Side-chain edits in a minibinder against a Salmonella fructose phosphotransferase

The target is protein-N(pi)-phosphohistidine--D-fructose phosphotransferase from Salmonella enterica, possibly a single domain of it.

Target sequence: MTKKIVAVTACPTGVAHTFMAAEALEIEARKRGDWIKVETRGSVGAKNTLTAEEIAQADVVIIAADIELDLSGFVGKRLYRTSTGAALKKSAQEMDNAFNSAEVYQGKCRALFFSW

Starting minibinder: DDDDDEDRFVRIFIRFFRNYLENGGDTGISPRTLREIIRDFLEEYPDLDDEVRDLLREILDWVRKN

Predicted starting complex, target first:
Amino acid sequence: MTKKIVAVTACPTGVAHTFMAAEALEIEARKRGDWIKVETRGSVGAKNTLTAEEIAQADVVIIAADIELDLSGFVGKRLYRTSTGAALKKSAQEMDNAFNSAEVYQGKCRALFFSW
Amino acid sequence: DDDDDEDRFVRIFIRFFRNYLENGGDTGISPRTLREIIRDFLEEYPDLDDEVRDLLREILDWVRKN
């Protein structure tokens, strides 16, 4: 079965890590015969931005980031968090971990207490 | 061990750079950004083989001229 993966990579100080982590995830997905799209965010701006339709169709979301990001667009999706370094060095293991351990992202807990 | 990590980074960069060359206008990656990636890579991995380091510097010089 072809899996559909969306990911975001971001590193606050290392442009190379952002792009190399994205490439590593793309290489691994291709080896598996899976579909992937990776958005990069950082000081050089956002590239390859994910659409709402792509996010809706994804089986898992991988966040390979070394900073906190706005993840509001992923509420309700199974989401796995890791670092750019781990995604780069251990892309196969991190992708397995994503499918095995991703949890549905509830957003920040503010929505549960909005009536306050 | 360490050699495997370095080889992996080099392979990933080569595939990234090949994609840049094949899809230059469509990648959204400016020549300035590519120079920053190469400099960042060279600074982070000072123990690269001389041949790999020299290749990266040649690419950097090429990008600066174009």

All structures and binding effects described here are predicted by computation, and none is an experimental result.

The first mutant, F16L + G28N, is predicted to impair binding. In the starting design, Phe16 on the binder's first helix rests against target Phe19, Met20 and Glu23, while loop residue Gly28 grazes target Lys47. Leucine offers less surface than the ring, and asparagine restricts a flexible loop, but the mutant has no reliable pose to show which matters.

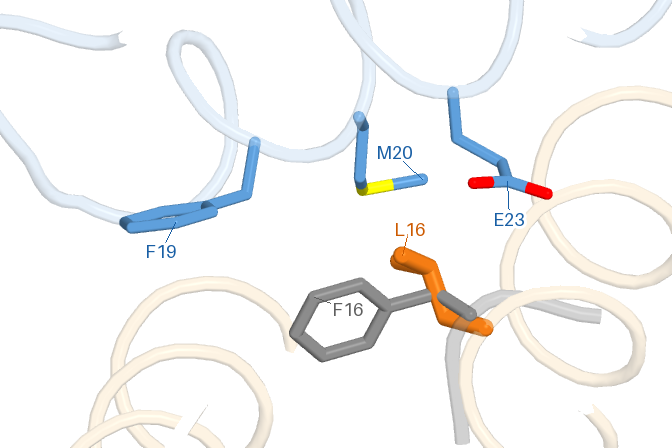
F16L is shown beside target Phe19, Met20 and Glu23, with the old side chain gray, the new one orange and target residues blue. Dashes in these pictures mark polar contacts in a single prediction; only those that persist from model to model count as bonds in the text.

I12M + T33I is also expected to impair binding. Binder Ile12 sits among target Met20, Glu23, Ala24 and Leu88, and Thr33 on the second helix meets target Val44. Both replacements are hydrophobic, yet the complex becomes uncertain, so shape may matter here as well as greasiness.

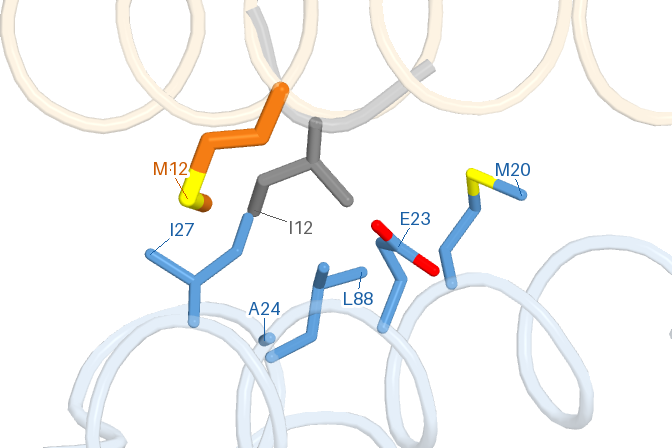
I12M is overlaid on the earlier pose near target Met20, Glu23, Ala24, Ile27 and Leu88.

F9P + F16L leaves predicted binding about the same and is not kept. Binder Phe9 lies against target Leu88 and Lys89, whereas Pro9 only brushes Met20. Leu16 retains just the contact with target Phe19. A new hydrogen bond from binder Asn19 to target Glu23 may compensate, though the contacts do not fully explain tolerance of two lost rings and a proline in a helix.

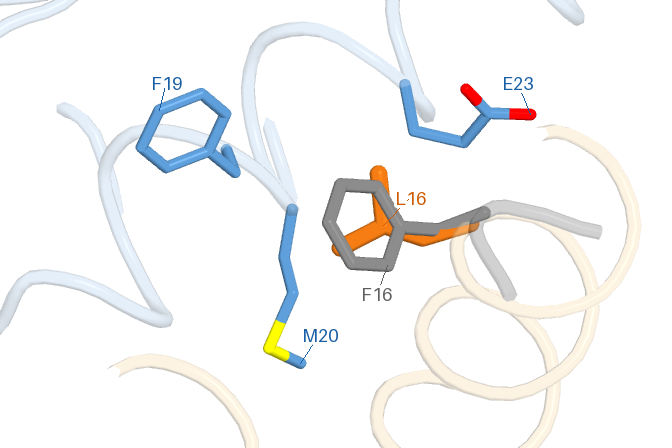
F16L is shown with target Phe19, Met20 and Glu23.

The model predicts that I37V + D40N impairs binding. On the binder's second helix, Ile37 covers target Val15, Ala16 and Phe19, and Asp40 hydrogen-bonds to the backbone of Val15 and Ala16. Those residues begin a target helix, where exposed amide groups typically welcome a carboxylate. Removing that charge or shortening the isoleucine could account for the poorly defined complex.

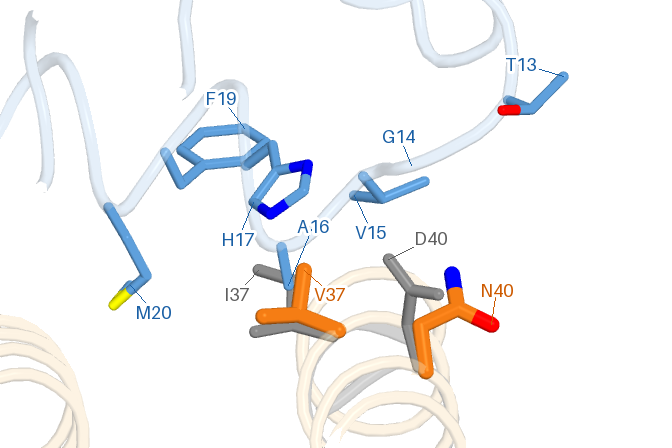
I37V + D40N is overlaid on the earlier pose near target Thr13 through His17, Phe19 and Met20.

With R15S + D40L, binding is again predicted to be impaired, and no dependable pose emerges. Binder Arg15 reaches across target Glu23 and Ile27, a span too long for serine. Leucine at binder position 40 cannot accept the backbone hydrogen bonds that aspartate does. Either loss could be responsible.

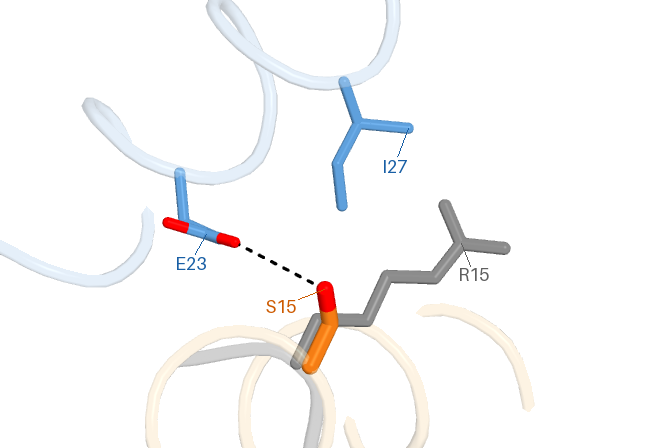
R15S is shown with target Glu23 and Ile27.

F9I + I12S is predicted to impair binding, leaving the binder's placement unresolved. Both original side chains touch target Leu88, and Ile12 also meets Met20 and Ala24. Since the earlier mutant lacking Phe9 holds its ground, a small polar serine in this hydrophobic patch is the likelier cause, though it is not tested alone.

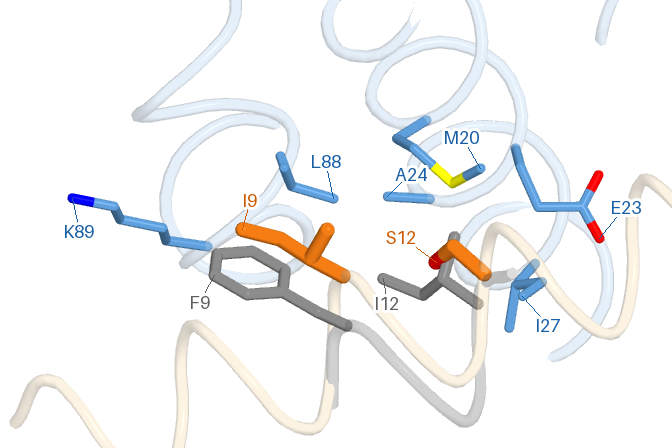
F9I + I12S is shown with target Met20, Glu23, Ala24, Ile27, Leu88 and Lys89.

For R8V + F16L, the prediction is impaired binding without a trustworthy pose. Binder Arg8 hydrogen-bonds to target Ser91 and the backbone of Leu88, and lies along Lys89. A valine side chain can make neither bond. Leu16 is tolerated alongside Pro9, which casts suspicion on the lost arginine.

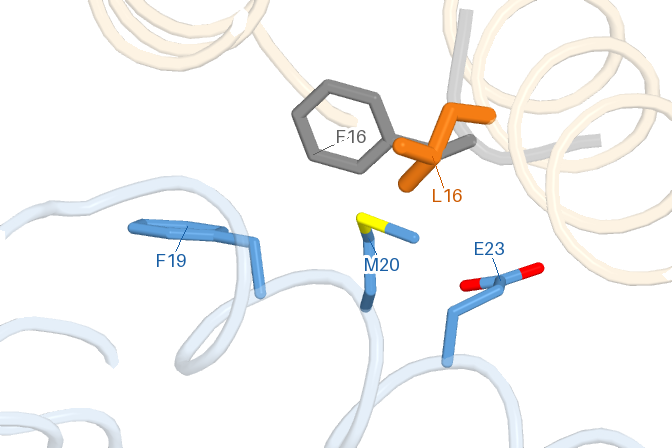
F16L is shown among target Phe19, Met20 and Glu23.

R8K + F16V is likewise modelled to impair binding, with no clear arrangement of the chains. Lysine preserves the charge of binder Arg8 but lacks the broad guanidinium group that can bridge two acceptors. Valine has less reach than Phe16 toward target Phe19 and suits a helix less well. The starting sequence remains the working design.

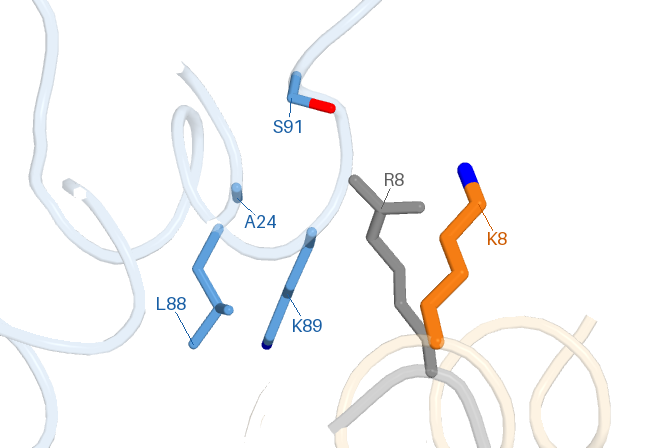
R8K is shown with target Ala24, Leu88, Lys89 and Ser91.

N19R + E36L + E44I is predicted to improve binding and becomes the working design. Binder Asn19 has no stable partner, but Arg19 forms salt bridges with target Glu23 and Glu26. Position 36 exchanges a faint contact with target Val15 for one with Val44. Ile44 gives up the glutamate's hydrogen bond to target His17 while still resting against it, and binder Asp5 gains a salt bridge to target Lys89. The new charge pairs are a plausible source of the gain, although no edit is isolated.

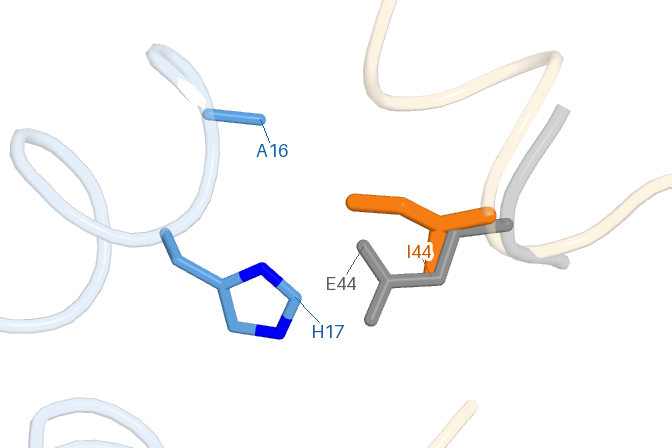
E44I is shown with target Ala16 and His17.

Adding F17I + I44T is expected to improve binding further, and both edits are carried forward. Binder position 17 has no persistent target contact in either form, and Thr44 only skims target His17. Elsewhere, binder Phe41 settles onto target Ala16 and Met20, and Phe9 onto Lys89. Binder Arg8, Phe16 and Thr33 lose contact with target Lys89, Met20 and Phe19, respectively. The benefit may therefore be indirect, through a shift in how the helices sit.

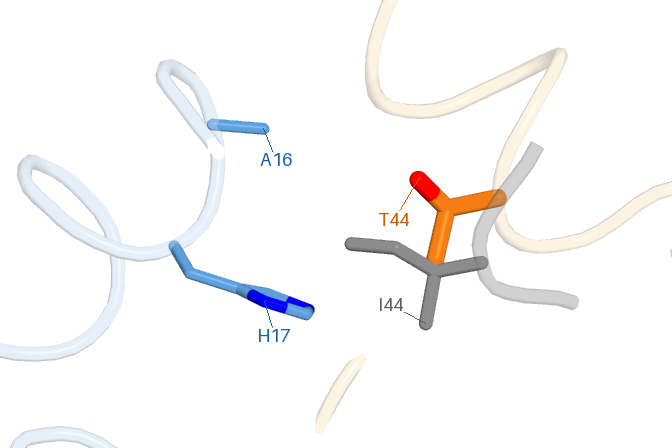
I44T is shown with target Ala16 and His17.

G28D + D61R is predicted to improve binding and joins the working design. Like Gly28 before it, binder Asp28 hydrogen-bonds through its backbone to target Lys47. It also lies against that lysine and bonds to the backbone of target Asn48, suggesting a firmer link between the two loops. Position 61, on the binder's third helix, makes no lasting contact, though an indirect contribution cannot be excluded.

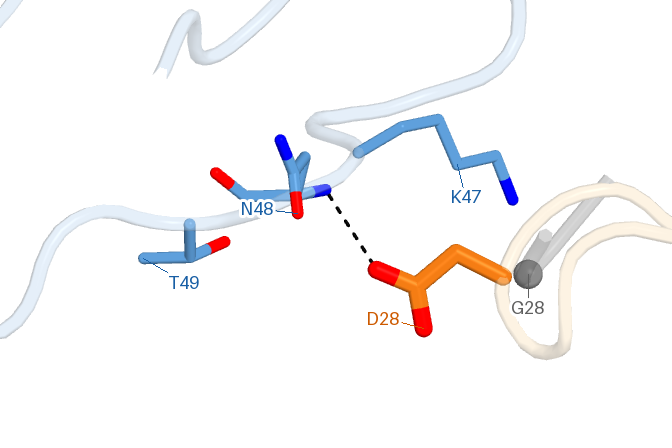
G28D is shown with target Lys47, Asn48 and Thr49.

R15K + F16H is predicted to impair binding severely, and the pose becomes unreliable. Binder Arg15 now forms a salt bridge with target Glu23 and touches Ile27, despite the like charge of target Arg30 nearby. Lysine may reproduce that geometry poorly, while histidine brings a polar ring to the spot where binder Phe16 meets target Phe19.

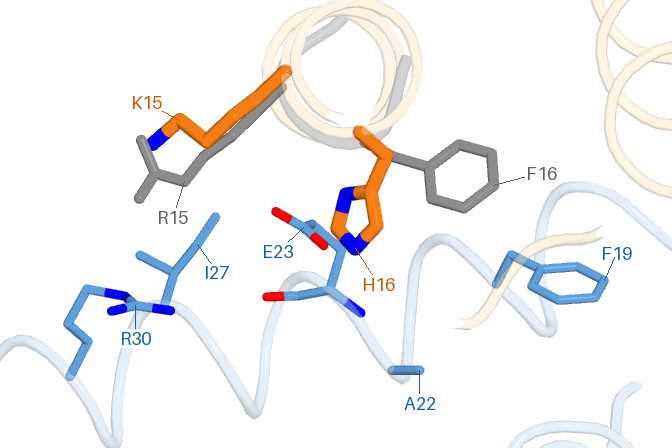
R15K + F16H is overlaid on the earlier pose near target Phe19, Ala22, Glu23, Ile27 and Arg30.

D5K + D28N also greatly impairs predicted binding. Binder Asp5 lies against target Lys89, so Lys5 puts two positive charges close together. Asn28 loses the hydrogen bonds to target Lys47 and Asn48 and scarcely reaches the lysine. Each edit removes an acid beside a target lysine, suggesting that charge matching matters at one or both sites.

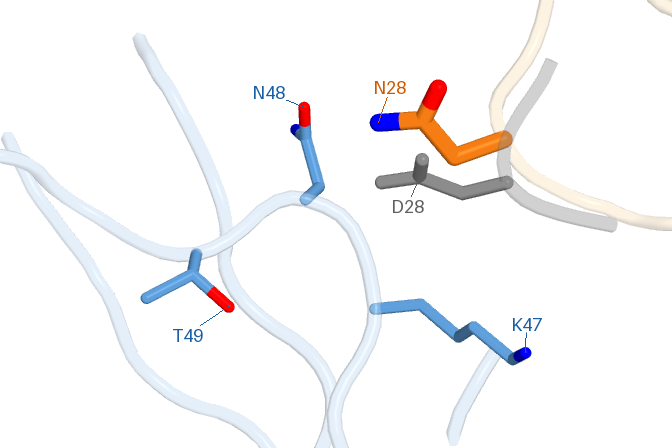
D28N is shown with target Lys47, Asn48 and Thr49.

The model expects I37H + D40E to impair binding sharply and cannot place the binder with confidence. Histidine is bulkier and more polar than binder Ile37, which fits against target Ala16 and Phe19. Glutamate keeps the charge of Asp40, but its extra methylene may spoil the close fit to target Gly14, Val15 and Ala16.

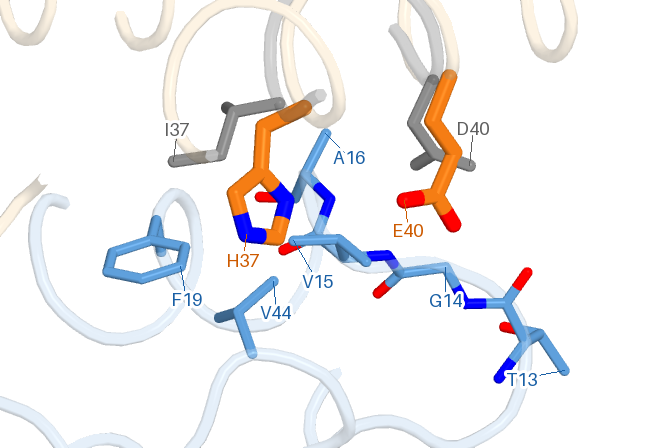
I37H + D40E is overlaid on the earlier pose near target Thr13 through Ala16, Phe19 and Val44.

D5E + D40E + Y45F is predicted to impair binding greatly, despite its conservative chemistry. Binder Glu5 hardly touches target Lys89. Glu40 keeps the backbone hydrogen bonds and adds one to target His17, but stops packing against Val15. Binder Tyr45, in a loop, both rests on and hydrogen-bonds to His17, whereas Phe45 does neither. Binder Phe41 also leaves target Ala16 and Met20. New hydrophobic contacts from binder Ile12, Phe16 and Ile37 apparently cannot offset these losses.

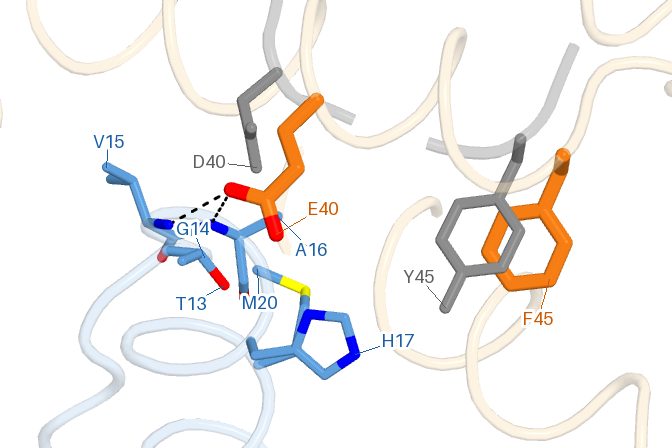
D40E + Y45F is shown with target Thr13 through His17 and Met20.

T27P + D28N + T33V is modelled to impair binding. Binder position 27 stays clear of the target, Asn28 engages target Asn48 but releases Lys47, and Val33 adds target Phe19 to its Val44 contact. Binder Phe9 moves from target Lys89 toward Ala16 and His17, and Asp5 pairs with Lys89. Binder Arg15 escapes target Arg30 but loses its salt bridge to Glu23. That loss and the altered loop may outweigh the gains.

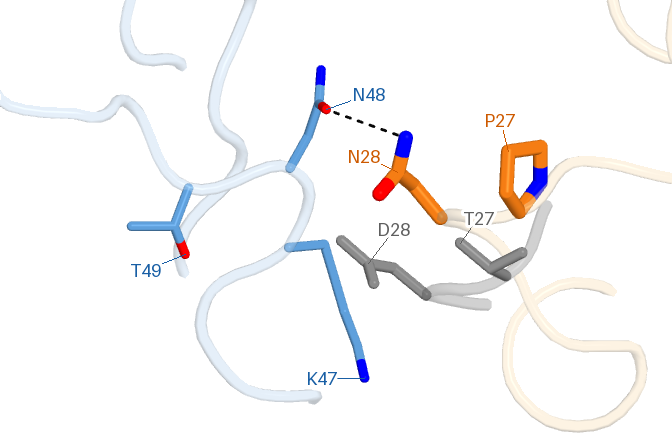
T27P + D28N is shown with target Lys47, Asn48 and Thr49.

With I37D + Y45M, predicted binding is heavily impaired and the complex is ill defined. Aspartate in place of binder Ile37 would press a charge against nonpolar target Ala16 and Phe19. Methionine lacks both the ring and the hydroxyl that Tyr45 offers target His17.

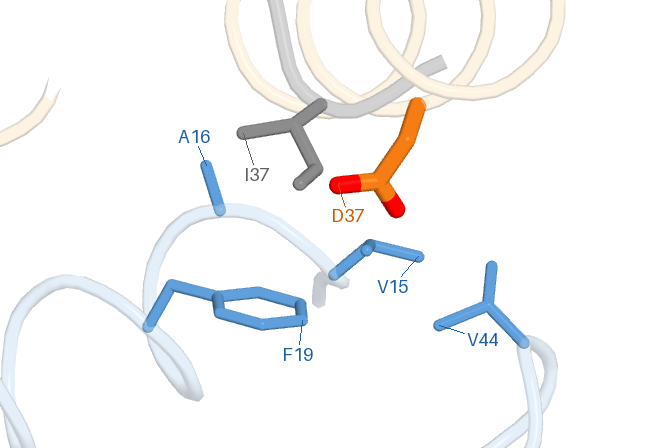
I37D is overlaid on the earlier pose near target Val15, Ala16, Phe19 and Val44.

D28N + T44I + R53K is predicted to impair binding strongly. Binder Asn28 again holds target Asn48 without Lys47, Ile44 regains contact with target His17, and position 53 remains off the interface. Although some contacts form elsewhere, binder Arg15 loses its salt bridge to target Glu23, Asp40 its packing on Val15, and Phe41 its contact with Ala16. All three mutants containing Asn28 fare worse, which points to a preference for aspartate, though each carries other edits.

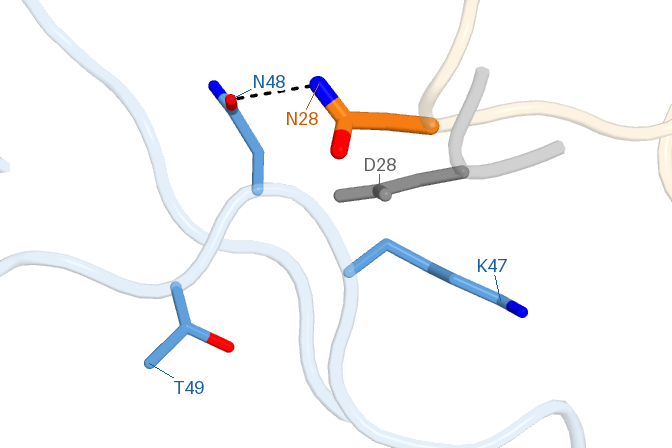
D28N is shown beside target Lys47, Asn48 and Thr49.

The best design overall carries F17I + N19R + G28D + E36L + E44T + D61R. It is predicted to bind far better than the starting design, with a confidently modelled interface.

Final sequence: DDDDDEDRFVRIFIRFIRRYLENGGDTDISPRTLRLIIRDFLETYPDLDDEVRDLLREILRWVRKN

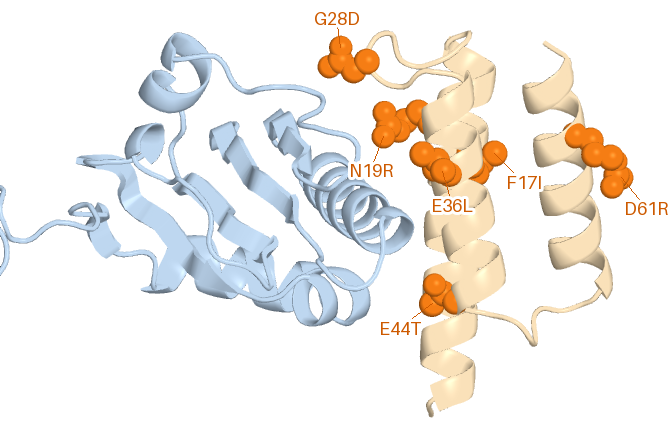
The whole final complex is shown with the target pale blue, the binder pale orange and side chains that differ from the start as orange spheres.

The predictions favor a binder that covers target Ala16, Phe19, Met20 and Leu88 with hydrophobic side chains, supplied here by Phe9, Ile12, Phe13, Phe16, Ile29, Ile37 and Phe41. Mutants replacing binder Ile12 or Ile37 all fare worse, whereas positions 9 and 16 tolerate one paired change.

Around this core, the predictions favor matched polar groups. Binder Arg15 and Arg19 face the target's acidic Glu23 and Glu26, and Arg8 bonds to target Leu88 and Ser91. Aspartate suits binder position 5 beside target Lys89, position 28 beside Lys47 and Asn48, and position 40 at the backbone of Val15 and Ala16. Binder Tyr45 holds target His17, with little needed from position 44.

Because every mutant combines edits, these preferences are inferences. On that basis, the predictions argue against polar or charged side chains in the hydrophobic core, positive charge at binder position 5, and neutral replacements for Asp28 or Asp40. Even mild swaps of arginine to lysine, aspartate to glutamate or tyrosine to phenylalanine at the interface appear only in mutants predicted to bind less well.